The target is a DUF2513 domain-containing protein from Hyphomicrobiales.

Target sequence: MKRDMDLVRDVLLALEDVPAHFGAPVKLTIGQAPLAFADRPNGDVAYHIRIMTQGDLISMGGISEDGITIERYHGFRWLGHEFLDDVRDPKAWSAAKDGAKKVGSGSLGFIWEVAKSLGKYELGKRLGIPLS

Starting nanobody, numbered sequentially like the target: QVQLQESGGGLVQAGGSLRLSCAASGRTFSLYAMGWFRQAPGKEREFVAAVGLRDGSTYNADSVKGRFTISRDNAKNTVSLQMNSLKPEDTAVYYCAAFRGKIILEKFVDYWGQGTQVTVSS

Predicted starting complex, target first:
Amino acid sequence: MKRDMDLVRDVLLALEDVPAHFGAPVKLTIGQAPLAFADRPNGDVAYHIRIMTQGDLISMGGISEDGITIERYHGFRWLGHEFLDDVRDPKAWSAAKDGAKKVGSGSLGFIWEVAKSLGKYELGKRLGIPLS
Amino acid sequence: QVQLQESGGGLVQAGGSLRLSCAASGRTFSLYAMGWFRQAPGKEREFVAAVGLRDGSTYNADSVKGRFTISRDNAKNTVSLQMNSLKPEDTAVYYCAAFRGKIILEKFVDYWGQGTQVTVSS
């Protein structure tokens, strides 16, 4: 199954406000709020949640044998916060994806580096100060 | 930009049916997942149903599952909510909503309608 970076970002956006940590895990069901995504099959969402966990963006105990139940969601890992902070802005995200497409790369590291540069530019512009 | 206008609300007896309609104006209606929320007096607004960018992909709150059916017509830029087996607990102002992106959460609603009252008498 091909990795869909739009879905990765959407999952992080949907989960950002869930008040979970290791001491207070939250039960989630794929296909129900907050993990309901238009035109995306539950199997695709489940696959992406698994690889996002393996990639240290989020933490969970696993997906049950029904393929949709996460009994213990533990919240974002540090890397998940850093990535979302850099790609939350839609303009930064769109530009990062365009840059990756031009070089034929689906690399998370490359997409992320472009988003960081655009995020610094946008922040400096909004605050009216140079950022180094 | 999308403007949304609901219609079809009214007074109905318990066990009855109503069909709500939401007309969208402006460009790019087909780029939005669409849905309905409702707010009863003194309560927080709650999700009712949503439909994806293409007809046939739907999401329903447990409280209305099996009773309400959402659909969309992209050619007419409309979203409809067929409400059957209505209960007094369904009494609320019903709002049409357009979601930013594909995330079905109130936090990501970009455009709201003005609301239409549905009153279910016992």
């Amino acid at each position: 199954m091909k990795r869909d970076m739009d879905l990765v970002r959407d999952v992080l956006l949907a989960l950002e406000d869930v008040p979970a940590h290791f001491g207070a895990p939250v039960k989630l069901t794929i296909g129900q709020a907050p993990l309901a995504f238009a035109d995306r099959p539950n199997g695709d969402v489940a696959y992406h949640i698994r690889i996002m966990t393996q990639g240290d963006l989020i933490s969970m105990g696993g997906i049950s044998e029904d393929g949709i139940t996460i009994e213990r969601y533990h919240g974002f890992r540090w890397l998940g916060h850093e990535f979302l902070d850099d790609v939350r802005d839609p303009k930064a995200w769109s530009a990062a994806k365009d840059g990756a497409k031009k070089v034929g790369s689906g690399s998370l590291g490359f997409i992320w580096e472009v988003a960081k540069s655009l995020g610094k530019y946008e922040l400096g512009k909004r605050l009216g100060i140079p950022l180094s | 930009q999308v403007q949304l206008q609901e219609s079809g609300g009214g007074l109905v007896q318990a066990g009855g049916s109503l069909r709500l309609s939401c007309a969208a104006s402006g460009r790019t209606f087909s780029l939005y997942a669409m849905g309905w929320f409702r707010q009863a007096p003194g309560k927080e607004r709650e999700f009712v149903a949503a439909v994806g960018l293409r007809d046939g992909s739907t999401y329903n709150a447990d409280s209305v599952k099996g009773r309400f059916t959402i659909s969309r017509d992209n050619a007419k830029n409309t979203v409809s909510l067929q409400m059957n087996s209505l209960k007094p607990e369904d009494t609320a102002v019903y709002y049409c909503a357009a979601f930013r992106g594909k995330i079905i959460l109130e936090k990501f609603v970009d455009y709201w309608g003005q609301g239409t009252q549905v009153t279910v008498s016992s």

Every structure and outcome here reflects how a prediction model sees the interface, and none comes from an experiment.

The first design makes the edit I104L in the binder's CDR3. I104 shares a backbone hydrogen bond with target A36 and rests against A36 and A38. The predicted effect is positive. Leucine keeps these contacts and adds target F37, perhaps because branching farther from the backbone suits this loop's shape. This design becomes the parent, the sequence on which further edits are made.

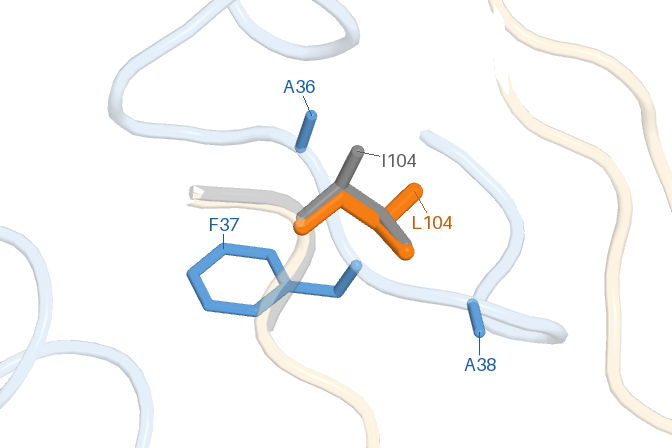
I104L beside target A36, F37 and A38, with the old side chain gray, the new one orange and target residues blue. Each close-up shows one of several predicted models, with close polar atoms joined by dashes; the description keeps to bonds found in a majority of the models.

Next comes G52A/L104F. G52, in CDR2, only grazes target A38 and D39, while L104 lies against A36, F37 and A38. The predicted effect is strongly negative, and the model cannot place the binder with confidence. Both edits add bulk near the same target loop, so crowding is plausible, but either could be responsible. Neither is kept.

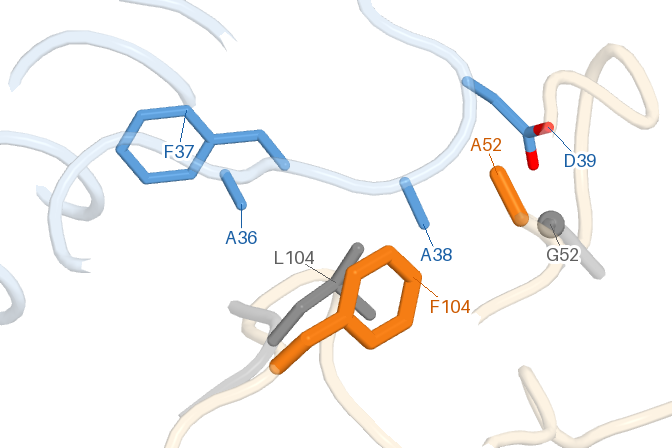
G52A/L104F overlaid on the parent's pose, with target A36 to D39.

G52D changes that glycine alone, at the edge of target A38 and D39. Here the predicted effect is large and negative, with no reliable pose. Aspartate could repel D39, but the alanine design also lost its pose, so a lack of room or a need for glycine's flexibility may be the broader explanation. G52 stays.

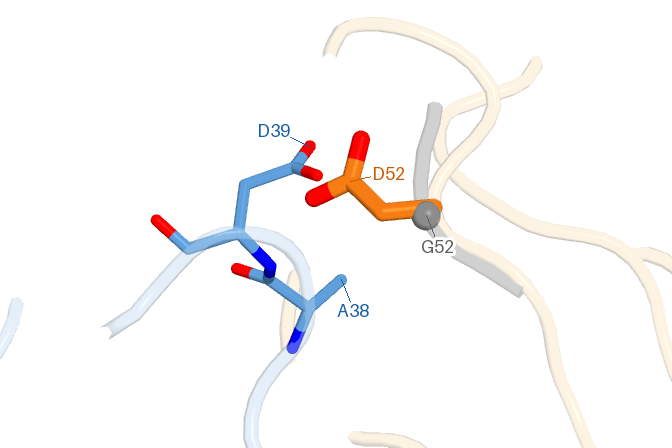
G52D overlaid on the parent's pose, near target A38 and D39.

L104I/K107L restores the original isoleucine against target A36 to A38 and replaces the CDR3 lysine that forms a salt bridge with target D17. The predicted effect is sharply negative, leaving the binder's placement uncertain. The starting design docked with I104, so suspicion falls mainly on K107L, which would leave D17 without its positive partner. The parent is unchanged.

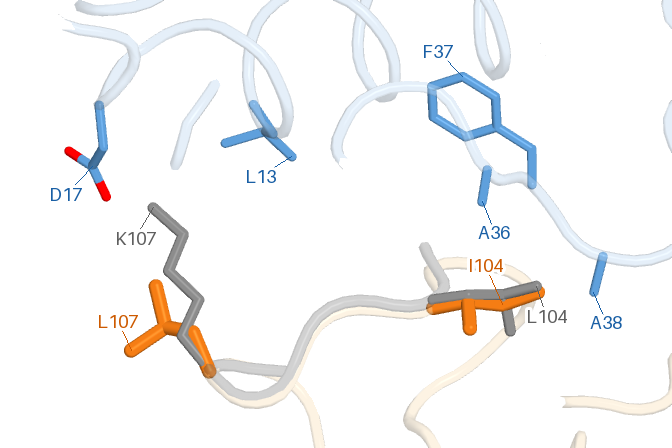
L104I/K107L overlaid on the parent's pose, with target L13, D17 and A36 to A38.

In L105Y, the outgoing CDR3 leucine nestles against target A14, A33 and P34. The predicted effect proves strongly negative. Tyrosine still meets A33 and P34 but loses A14. A long, flat ring with a polar tip probably fits this nonpolar patch between helix and loop less well than leucine, which is retained.

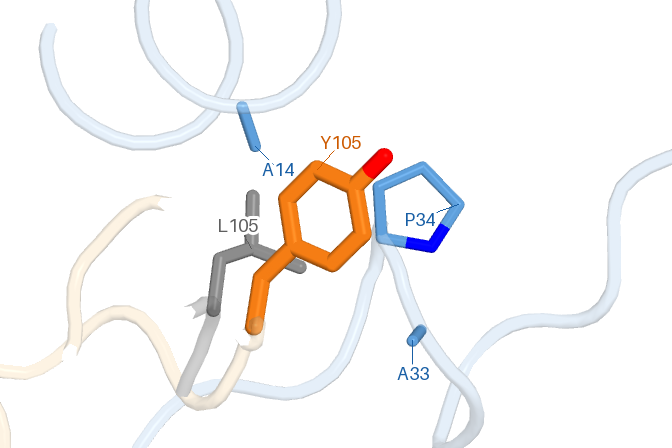
L105Y with target A14, A33 and P34.

I103P replaces a CDR3 side chain that contacts target D10, L13 and F37. Its predicted effect is heavily negative, and no dependable pose emerges. Proline offers less nonpolar reach toward L13 and F37. It may also distort the backbone between binder K102 and L104, both of which hydrogen-bond to the target's main chain. I103 remains.

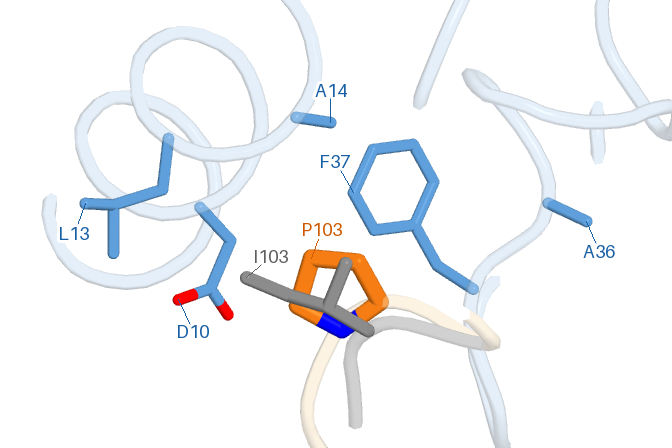
I103P with target D10, L13, A14, A36 and F37.

Y59L/F108Y edits two loops. In CDR2, Y59 hydrogen-bonds to the backbone of target F37 and D39 and leans on F37 and A38. In CDR3, F108 sits against target L13. The predicted effect is strongly positive. L59 gives up the hydrogen bonds and contacts target G31 and A36, while Y108 only brushes L13 and E16. Two binder framework residues, N60 and D62, gain hydrogen bonds to target Q32, and D62 also presses against it. The smaller residue at 59 may let the framework settle closer, although the two edits cannot be credited separately. Both pass into the new parent.

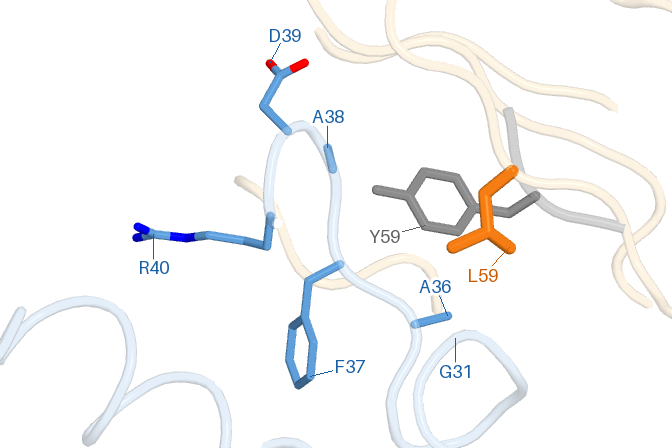
Y59L with target G31 and A36 to R40.

S57L alters a CDR2 serine whose contact with target D39 is slight. The predicted effect is roughly neutral. Leucine lies against D39 and P41, but this peripheral contact apparently adds little, so the parent keeps S57.

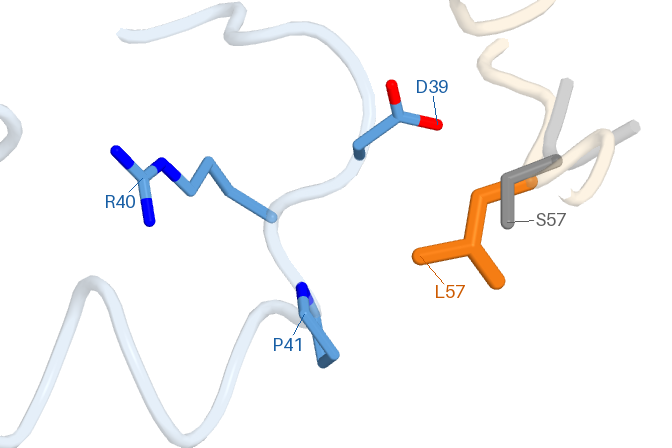
S57L with target D39, R40 and P41.

L104P returns to the leucine that covers target A36 to A38 and bonds to A36 through its backbone. A large negative effect is predicted, with no trustworthy pose. Proline has no backbone NH to donate and restricts the chain's shape, either of which could upset the pairing with the target loop. The edit is dropped.

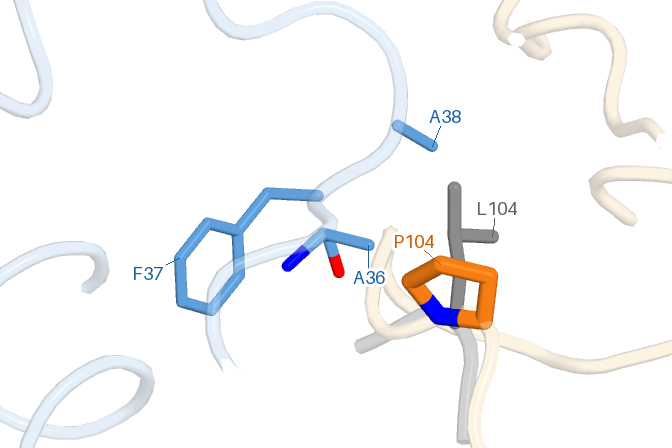
L104P overlaid on the parent's pose, with target A36, F37 and A38.

Y32E changes a CDR1 tyrosine that has no consistent contact with the target. The predicted effect is positive. E32 only skims target A38 and D39, while binder D55 gains contact with D39, including a hydrogen bond involving backbone, despite their like charges. The glutamate's own contacts do not explain the gain, which may come indirectly from a shift in CDR2. This design is now the parent.

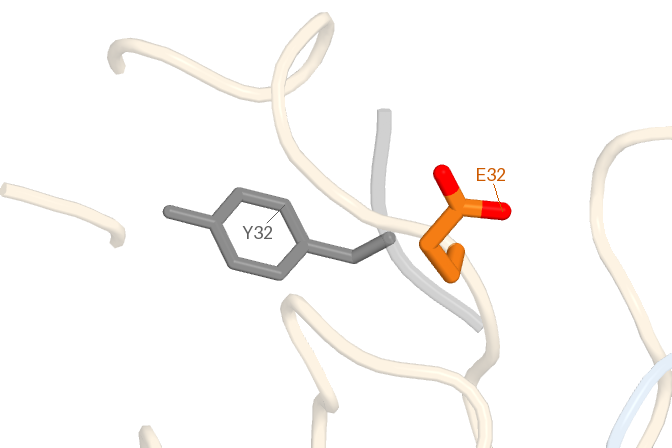
Y32E, with no target residue near enough to be drawn.

Y108V replaces the tyrosine that lightly touches target L13 and E16. The predicted effect is strongly negative, and the pose becomes uncertain. So faint a contact hardly accounts for this. The ring may help support the shape of CDR3 in a way that a short, branched valine cannot. Y108 is retained.

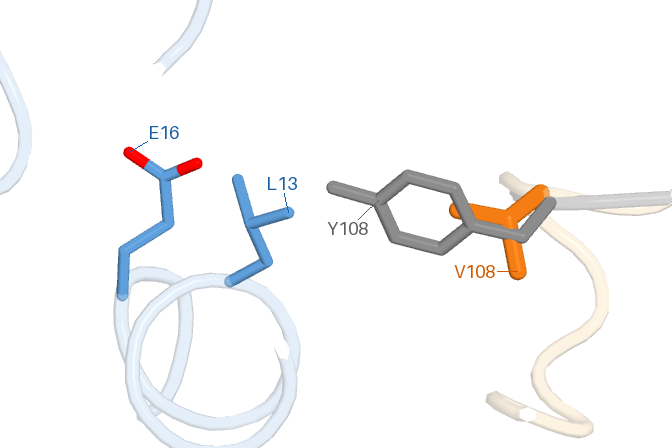
Y108V overlaid on the parent's pose, near target L13 and E16.

G56K/I103N pairs a CDR2 edit with one in CDR3. G56 makes a backbone hydrogen bond to target D39, and I103 lies against target D10, L13 and F37. Together their predicted effect is steeply negative, with no convincing placement. Polar asparagine would be a poor match for L13 and F37, but lysine at 56 could also contribute. Neither edit is carried forward.

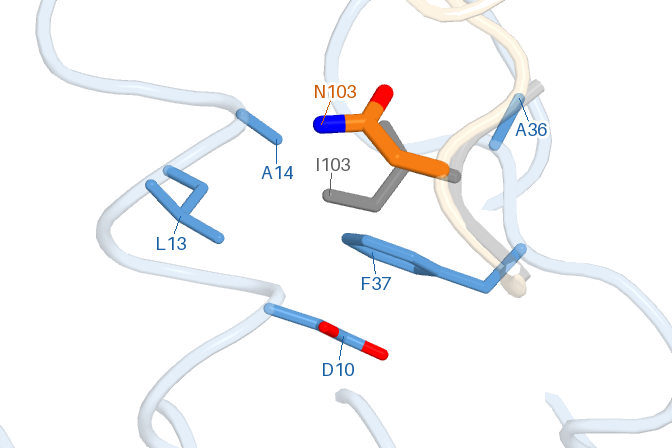
I103N overlaid on the parent's pose, with target D10, L13, A14, A36 and F37.

K102W concerns the CDR3 lysine that rests on target A38 and shares a backbone hydrogen bond with it. The predicted effect is negative by a wide margin, and the model settles on no clear pose. Tryptophan could in principle make the same bond, so its bulk, or the loss of positive charge near target D10 and D39, is the likelier cause. K102 stays.

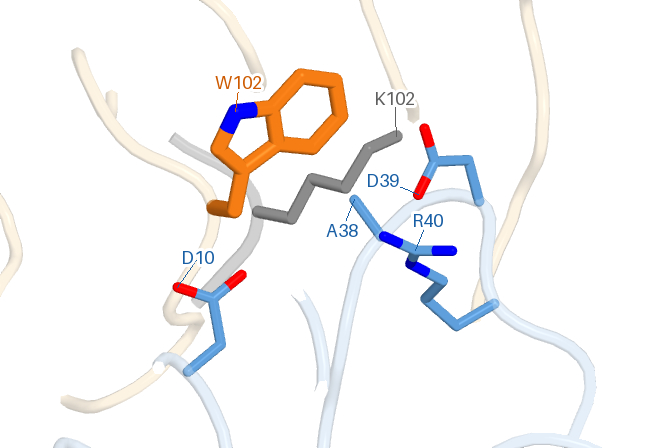
K102W with target D10, A38, D39 and R40.

Y108H revisits the tyrosine at the fringe of target L13 and E16. This time the predicted effect is about neutral. Histidine grazes only L13. Set beside the valine result, this suggests that a flat ring matters more than tyrosine's hydroxyl or the touch on E16. The parent keeps tyrosine.

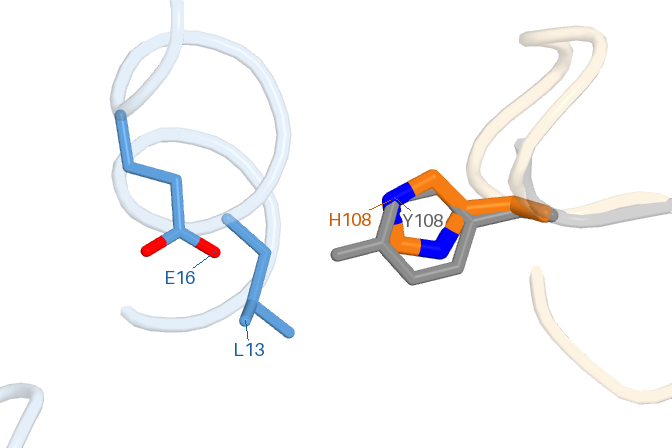
Y108H with target L13 and E16.

G56L adds a side chain to the glycine whose backbone bonds to target D39. The predicted effect is essentially neutral. Leucine preserves that bond and adds no contact, so it probably points away from the target. This tolerance of bulk makes I103N the likelier problem in G56K/I103N, though lysine is never tested alone. G56 is kept.

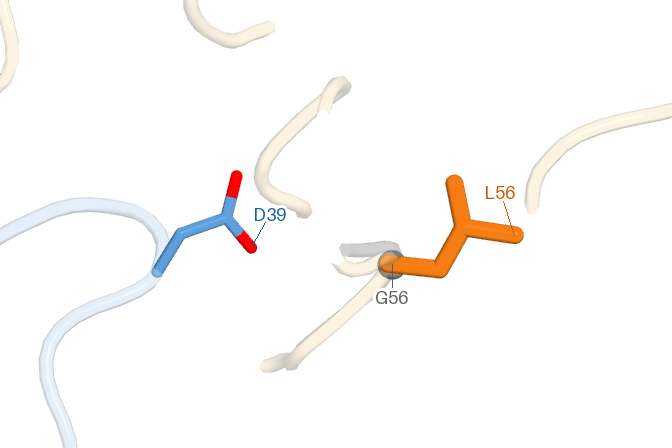
G56L beside target D39.

In R54H/Y108L, the outgoing CDR2 arginine has a backbone hydrogen bond to target D39, and Y108 lightly meets target L13 and E16. The predicted effect is large and negative. H54 only grazes D39, and L108 has no lasting contact. Binder G56 and S57 lose their bonds to D39, and L105 slips off target A33. Binder K102 gains a salt bridge to D39, while E32 brings a like charge close to it. Disturbing CDR2 or removing the ring at 108 could each explain the decline, and neither edit is kept.

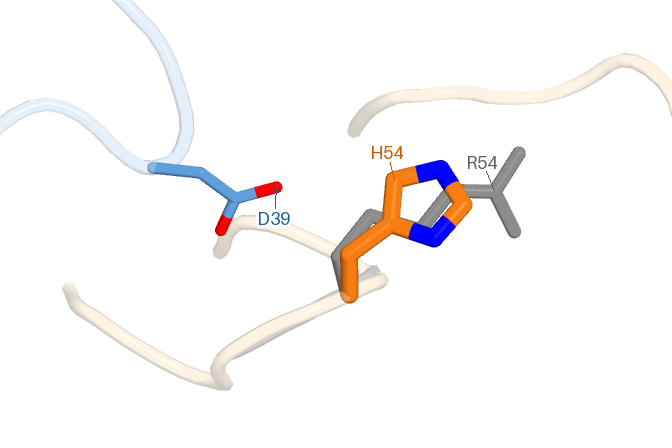
R54H beside target D39.

The best design overall is Y32E/Y59L/I104L/F108Y. It has a confidently modelled interface, and its predicted effect relative to the start is strongly positive.

Final sequence: QVQLQESGGGLVQAGGSLRLSCAASGRTFSLEAMGWFRQAPGKEREFVAAVGLRDGSTLNADSVKGRFTISRDNAKNTVSLQMNSLKPEDTAVYYCAAFRGKILLEKYVDYWGQGTQVTVSS

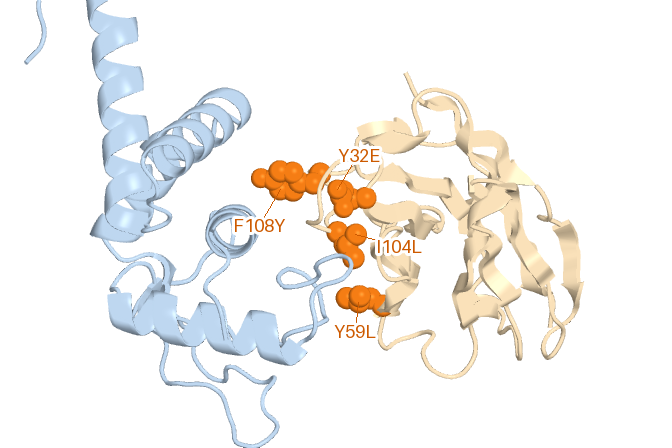
The final complex, with the target pale blue, the binder pale orange and side chains that differ from the start shown as orange spheres.

Against this target, the predictions favor a CDR3 that pairs its backbone with target A38 and A36, through binder K102 and L104, and presents medium-sized aliphatic side chains. Binder I103 covers target L13 and F37, L104 covers A36 to A38, and L105 fits against A14, A33 and P34. Lysine is favored at 102 and at 107, where it meets target D17, and an aromatic ring at 108.

Outside CDR3, binder residues 54 to 57 hold target D39 through backbone hydrogen bonds, and leucine at 56 or 57 brings no clear benefit. Glycine is favored at 52 and glutamate over tyrosine at 32. Leucine at 59, introduced together with Y108, accompanies framework contacts with target Q32. The predictions argue against proline at 103 or 104, tryptophan at 102, tyrosine at 105, valine at 108 and aspartate at 52, and probably against a polar residue at 103 or the loss of charge at 107.